# Nanobody variants against a bacterial DUF218 domain-containing protein

The nanobody covers a helical face of this bacterial DUF218 domain-containing protein, together with neighbouring loops and the edge of a strand.

Target sequence: MVLEGPRLEGFIVLGAPVNPQGKPGRVARLRLVHALNLWRQGGAHGYILLTGGQRPGTYISEAQAMAGYALAWAEESWGLDFRVHLTTRLIVEENSLNTAASARNTLVLVQDLSLKEVGLVSDSLHMRRAHHLFRRHFRHHPINLYPLPVPGVLKHYWQNRRYLWLSKMALREGGAWLKLLGHRALFWRRGLR

Starting nanobody: QVQLQESGGGLVQPGGSLRLSCAASGFTVNDYFMSWVRQAPEKGLEWVSTILRNRNPAYYKDSVKGRFTVSRDNAKNTLYLQMNSLKPEDAAQYYCARDRVRVFGNELDAKPLRGQGTQVTVSS

Predicted complex (target, then binder):
Amino acid sequence: MVLEGPRLEGFIVLGAPVNPQGKPGRVARLRLVHALNLWRQGGAHGYILLTGGQRPGTYISEAQAMAGYALAWAEESWGLDFRVHLTTRLIVEENSLNTAASARNTLVLVQDLSLKEVGLVSDSLHMRRAHHLFRRHFRHHPINLYPLPVPGVLKHYWQNRRYLWLSKMALREGGAWLKLLGHRALFWRRGLR
Amino acid sequence: QVQLQESGGGLVQPGGSLRLSCAASGFTVNDYFMSWVRQAPEKGLEWVSTILRNRNPAYYKDSVKGRFTVSRDNAKNTLYLQMNSLKPEDAAQYYCARDRVRVFGNELDAKPLRGQGTQVTVSS
Repeated sequence: MVLEGPRLEGFIVLGAPVNPQGKPGRVARLRLVHALNLWRQGGAHGYILLTGGQRPGTYISEAQAMAGYALAWAEESWGLDFRVHLTTRLIVEENSLNTAASARNTLVLVQDLSLKEVGLVSDSLHMRRAHHLFRRHFRHHPINLYPLPVPGVLKHYWQNRRYLWLSKMALREGGAWLKLLGHRALFWRRGLR
Repeated sequence: QVQLQESGGGLVQPGGSLRLSCAASGFTVNDYFMSWVRQAPEKGLEWVSTILRNRNPAYYKDSVKGRFTVSRDNAKNTLYLQMNSLKPEDAAQYYCARDRVRVFGNELDAKPLRGQGTQVTVSS
């Protein structure tokens, strides 16, 4: 039975920096596990679209690192049959080095797969800007984009005394919003004569 | 033709070591996610480890982590599983397998591929 809300045909998981061992860091793991759980709850029919490229100074893309973790996690959590099934639903997009590029590249992928109901997975600090960027690229296509924020990420970081990280993320999102909106859009209405 | 051939199985005592080999022909091992799986008598297949493409990291089932190491030799196009501190519960038929994680813009062969396996027996 379909629960209230549409059955999602795809889950876009935004990448985050890999750790020195070439595995997903905490942020990427939280996003990925949330997406996998939602995917399983929906019947495991949808695609899981992992997006994020290889940053300078690393040897693996964020998307490939997430793929490796997802398969291992699925096997340990749900067994080999689900791991094997997951290999048919995972797609790695590793050409994107920022959120806007992820939106562009995953749009092509979503269109190629003819998906109409797609979730966007990110943490709550990043979600508003990511959703805005993705909506801008998706808005003229017959694709419904649903924000799926990872619950408790802010609380988790606060409880683990990661205050410098929280301040850095807040500053980064504030600056990214200013850049996205542009000074001209915000300050255009000055009364010049 | 595309195939995988496992070797290196045998009888060892508990605590012993074995190195399994998986020779690949018809494709380049380094271009794929490669896995080891095993099957004990009257049990289903169990995942053991996966090594990612290129020089990327490996993943292990928790029960073998720290005891088993997967690696590959690109010059010989061969995957290895070094098994140390073997336990009776590790006794199984071991298979290497070619996994494929789909990459946007890449048209790699999607067909699953697995060898015939090699038997590992652990007994006192």

All structures and outcomes here are computed predictions, and none comes from an experiment. Residues are numbered sequentially along each chain, not by an antibody scheme. Each variant is made from, and compared with, the parent sequence, meaning the best nanobody so far.

## Arginine in place of Phe33, histidine in place of Asn56

Q: How does this CDR1 and CDR2 pair fare?

A: It ranks far worse, with no reliable pose. In the parent sequence, Phe33 lies against target Gln64, Ala67 and Leu71, while Asn56 touches target Ile60 and hydrogen-bonds to Gln64. Burying a charge may be costly, but neither mutation is tested alone.

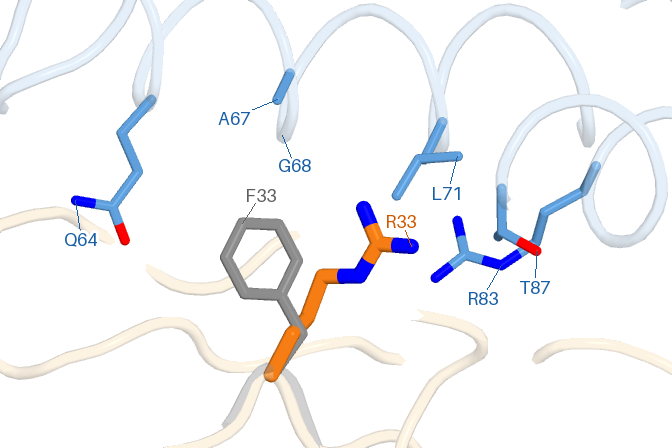
Arginine (orange) in place of Phe33 (gray), overlaid on the parent pose, with target Gln64, Ala67 and Leu71 in blue. Here and below, any dashes link polar atoms that lie close in one sampled model; some don't hold up in repeat predictions, and the text doesn't count them.

## Glutamate in place of Asp99

Q: What does a longer acid do in CDR3?

A: Predicted affinity is higher, and the mutation is carried forward. The salt bridge to target Arg83 persists, although binder Ser35 loses its hydrogen bond to that arginine. The extra reach may allow better charge pairing.

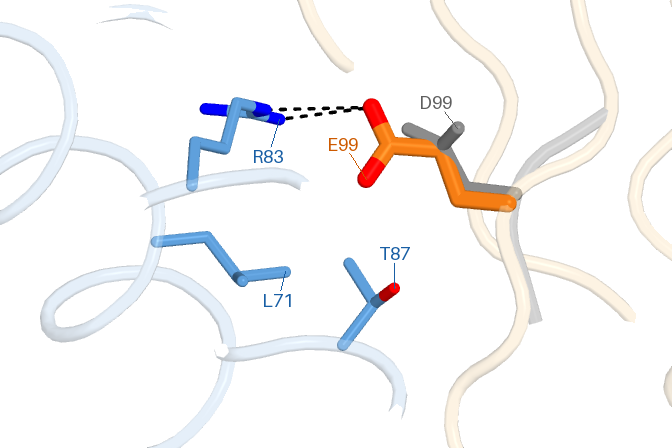
Glutamate in place of Asp99, with target Arg83.

## Valine in place of Phe33

Q: Can a smaller hydrophobic residue serve in CDR1?

A: The modelled interface deteriorates sharply. Valine loses the ring's contacts with target Gln64, Ala67 and Leu71, probably because it is too short. Binder Arg53 also loses its backbone hydrogen bond to target Gln64.

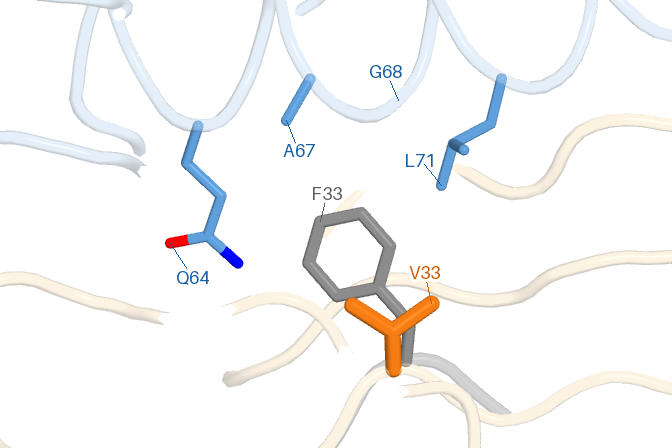
Valine in place of Phe33, with target Gln64, Ala67 and Leu71.

## Tyrosine in place of Leu52

Q: Does a ring suit this CDR2 position?

A: The variant ranks far worse. Both side chains rest on target Gly68, so the contacts do not explain the drop. Tyrosine may be too bulky this close to the helix.

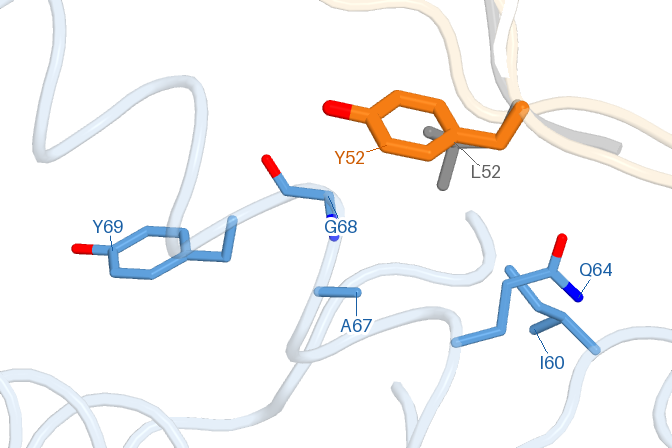
Tyrosine in place of Leu52, with target Gly68.

## Leucine in place of Tyr59

Q: What happens when CDR2 gives up a ring?

A: Predicted affinity is much lower. Tyrosine touches target Lys23, Gly68, Tyr69 and Ala72 and hydrogen-bonds to the Tyr69 backbone. Leucine, smaller and lacking a hydroxyl, reaches only Gly68, and binder Phe33 loses contact with target Leu71.

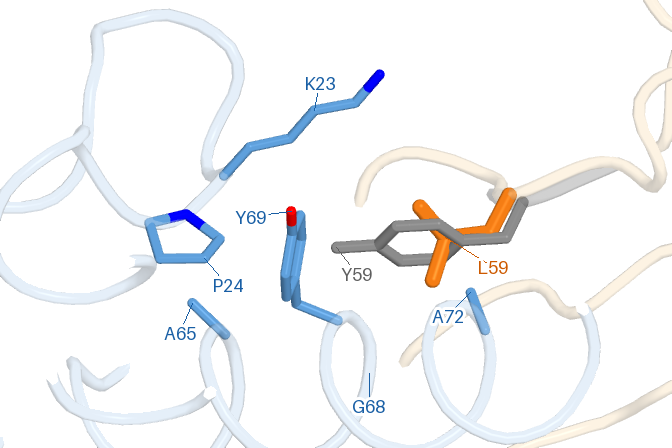
Leucine in place of binder Tyr59, with target Lys23, Gly68, Tyr69 and Ala72.

## Valine in place of Phe104

Q: How does CDR3 respond to losing a ring?

A: The ranking is about the same, and the parent sequence stays. Valine loses target Val108 but keeps the contacts with Glu93 and Leu109 and the backbone hydrogen bond to Val92. Binder Val103 gains contact with target Val92, perhaps compensating.

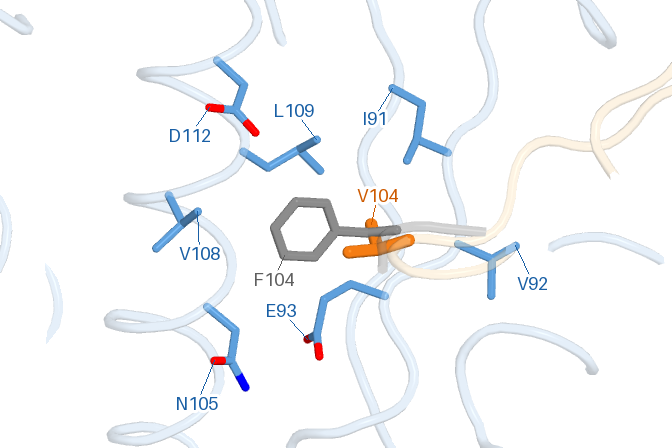
Valine in place of Phe104, with target Val92, Glu93, Val108 and Leu109.

## Tryptophan in place of Thr50, methionine in place of Arg55

Q: What comes of a more hydrophobic CDR2?

A: It ranks far worse. Position 50 trades a hydrogen bond to target Arg83 for contact with Gly68 and Leu71, and position 55 stops grazing target Tyr59. Binder Ala58 loses its hydrogen bond to target Lys23, and binder Lys61 its salt bridge to target Glu75. Tryptophan may wedge the surfaces apart, though its effect is not isolated.

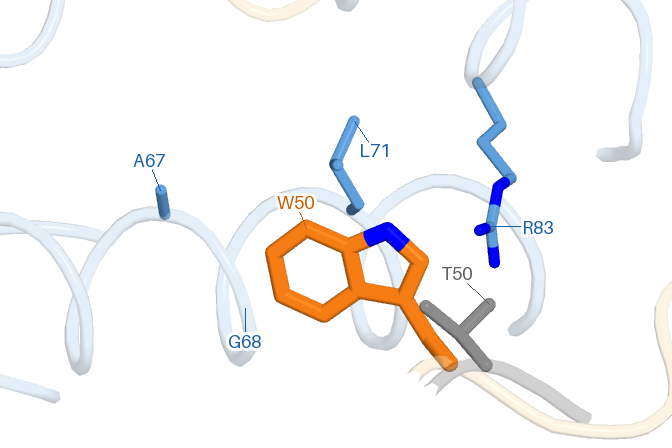
Tryptophan in place of Thr50, with target Gly68, Leu71 and Arg83.

## Methionine in place of Tyr59, tyrosine in place of Arg102

Q: What if CDR2 loses a ring while CDR3 gains one?

A: Predicted affinity is far lower, and the binder cannot be placed with confidence. Tyr59's broad contact with the target helix is removed, along with the arginine that lies against target Ile91. Either mutation could be responsible.

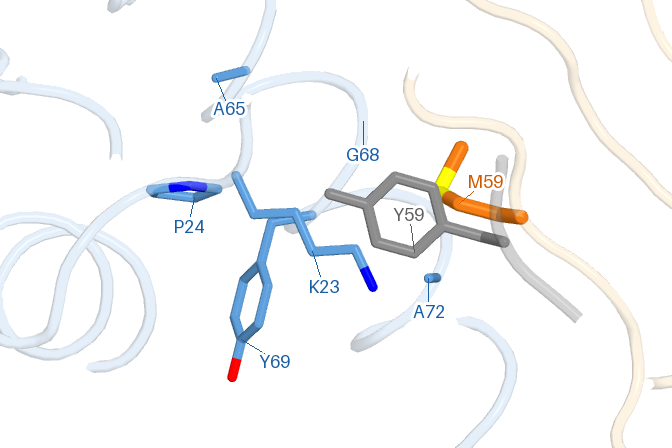
Methionine in place of binder Tyr59, with target Lys23, Gly68 and Tyr69.

## Aspartate in place of Arg102

Q: How does a charge reversal in CDR3 fare?

A: This variant ranks far worse and has no dependable pose. Arg102 rests on target Ile91 and pairs its backbone with that of Val92. A short acid may cover this hydrophobic strand poorly, although length and charge cannot be separated here.

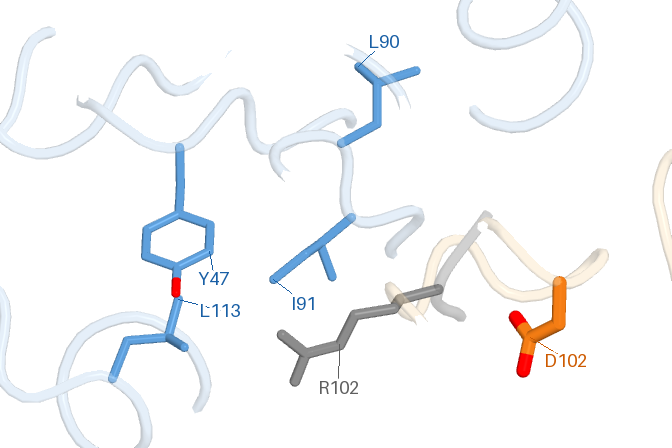
Aspartate in place of Arg102, overlaid on the parent pose, with target Leu90 and Ile91.

## Glycine in place of Arg53

Q: What follows from removing this CDR2 side chain?

A: Predicted affinity is about unchanged, and the parent sequence stays. The salt bridge to target Glu94 disappears, as do the packing and backbone hydrogen bond with Gln64. Binder Val103 gains contact with target Val92. The lost polar interactions may barely repay the cost of shedding water.

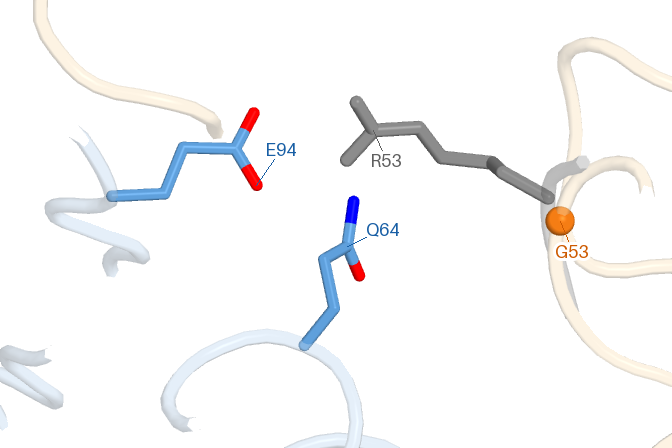
Glycine in place of Arg53, with target Gln64 and Glu94.

## Glycine in place of Arg53, threonine in place of Arg55

Q: And if both CDR2 arginines go?

A: The variant ranks about level and is not kept. Neither new residue holds a lasting target contact. Binder Phe33 shifts from target Gln64 to Gly68, and binder Val103 meets target Val92. Both charges appear dispensable.

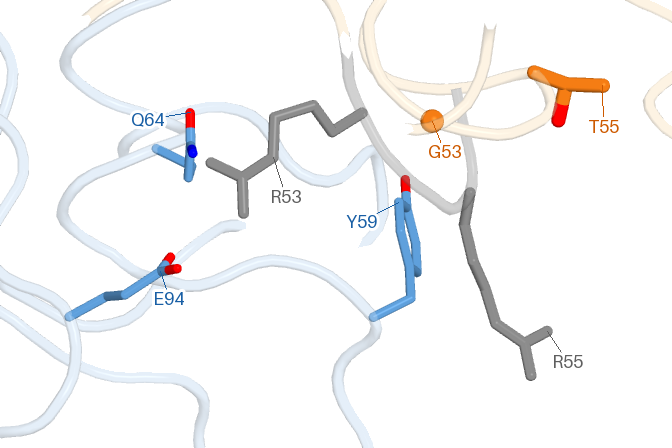
Glycine in place of Arg53 and threonine in place of Arg55, with target Tyr59, Gln64 and Glu94.

## Tyrosine in place of Phe33

Q: What does a hydroxyl on the CDR1 ring do?

A: The modelled interface deteriorates. Tyrosine still touches target Ala67 and Leu71 and now hydrogen-bonds to Gln64, but binder Arg53 loses its backbone bond to that glutamine. The hydroxyl may disturb a close fit.

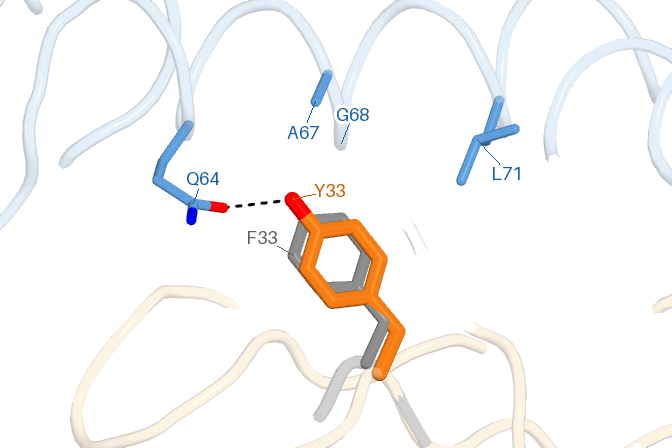
Tyrosine in place of Phe33, with target Gln64, Ala67 and Leu71.

## Proline in place of Arg100, serine in place of Asn106

Q: How does this CDR3 pair compare?

A: It ranks better, and both mutations join the parent sequence. Proline settles against target Thr87, which arginine only brushes, while position 106 has no consistent contact before or after. Proline may also stiffen the loop, but the gain belongs to the pair.

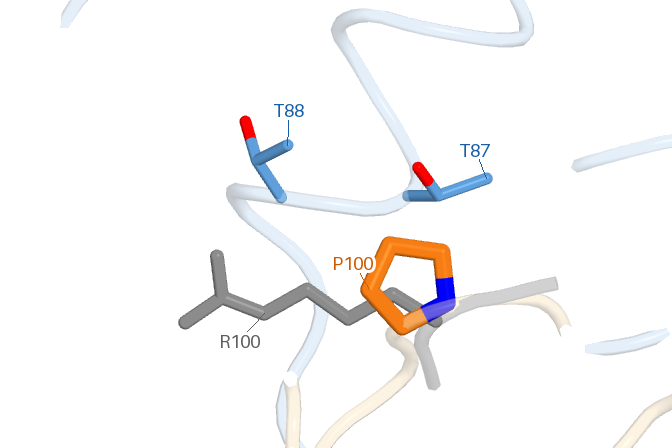
Proline in place of Arg100, with target Thr87 and Thr88.

## Serine in place of Arg53, alanine in place of Pro100

Q: What do small residues do at these CDR2 and CDR3 sites?

A: Predicted affinity is lower. Serine hydrogen-bonds to target Gln64 but lacks the Glu94 salt bridge, and alanine scarcely reaches target Thr87. Binder Leu52 and Pro57 lose some packing, while binder Ser35, Arg55 and Val103 gain contacts. Since position 53 tolerates glycine, losing proline is the likelier cause, though this is unproven.

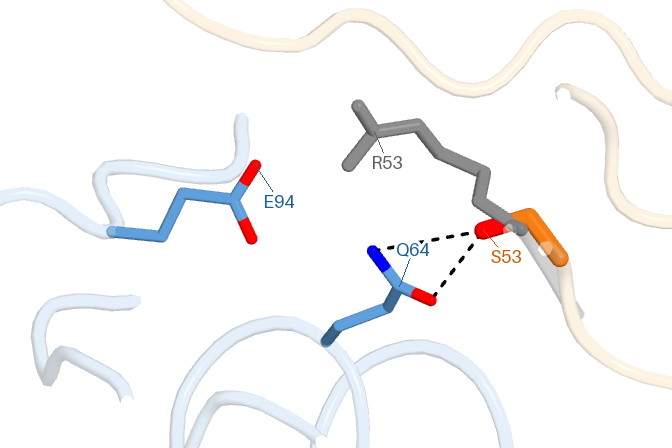
Serine in place of Arg53, with target Gln64 and Glu94.

## Threonine in place of Arg55, valine in place of Pro57

Q: How do branched side chains suit CDR2?

A: The modelled interface improves, and both mutations are kept. Position 55 exchanges a glancing contact with target Tyr59 for packing against Ile60. Valine retains proline's contacts with target Gly22, Lys23 and Ile60, and binder Val103 picks up target Glu94. Together the mutations may fit the target's loops more closely.

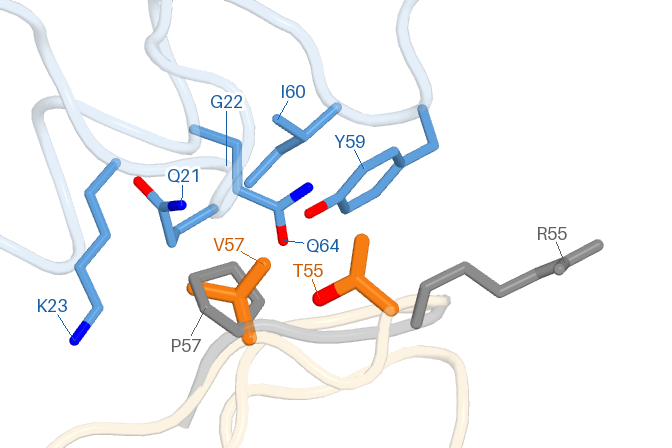
Threonine in place of Arg55 and valine in place of Pro57, with target Gly22, Lys23 and Ile60.

## Tyrosine in place of Arg53, valine in place of Phe104

Q: What if CDR2 gains a ring while CDR3 loses one?

A: The ranking hardly moves, so the parent sequence stands. Tyrosine keeps the contacts with target Gln64 and replaces the Glu94 salt bridge with packing and a hydrogen bond. Valine again loses target Val108. New contacts from binder Phe33, Leu45 and Val103 bring no clear net gain.

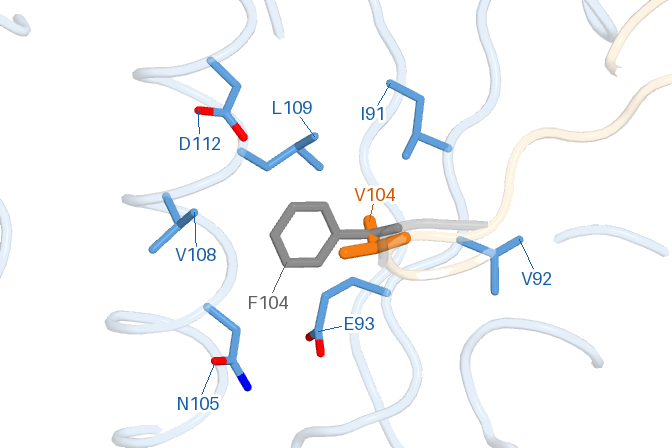
Valine in place of Phe104, with target Glu93, Val108 and Leu109.

## What the predictions favor

The best design ranks far better than the start. It carries glutamate in place of Asp99, proline in place of Arg100, serine in place of Asn106, threonine in place of Arg55 and valine in place of Pro57.

Final nanobody: QVQLQESGGGLVQPGGSLRLSCAASGFTVNDYFMSWVRQAPEKGLEWVSTILRNTNVAYYKDSVKGRFTVSRDNAKNTLYLQMNSLKPEDAAQYYCAREPVRVFGSELDAKPLRGQGTQVTVSS

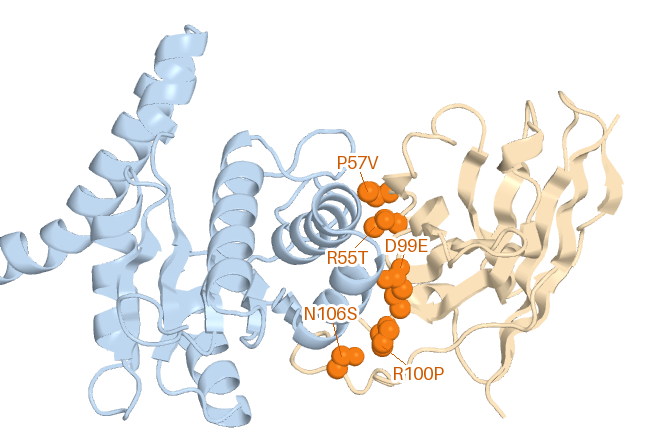
The final complex, with the target pale blue, the binder pale orange and the mutated side chains as orange spheres.

Against the target helix, the predictions favor binder Phe33, Leu52 and Tyr59: a plain aromatic ring, a medium aliphatic chain and a ring that can hydrogen-bond. They prefer glutamate to aspartate at binder position 99, facing target Arg83 alongside binder Thr50. At the strand edge, binder positions 102 and 104 pair with the backbone of target Val92, with arginine favored at 102 and either phenylalanine or valine accepted at 104. In the binder's loops, Thr55 with Val57 and Pro100 with Ser106 help as pairs, while position 53 is permissive.

The predictions argue against shrinking binder Phe33 or Tyr59, tyrosine at 33 or 52, aspartate at 102, and tryptophan at 50 combined with methionine at 55.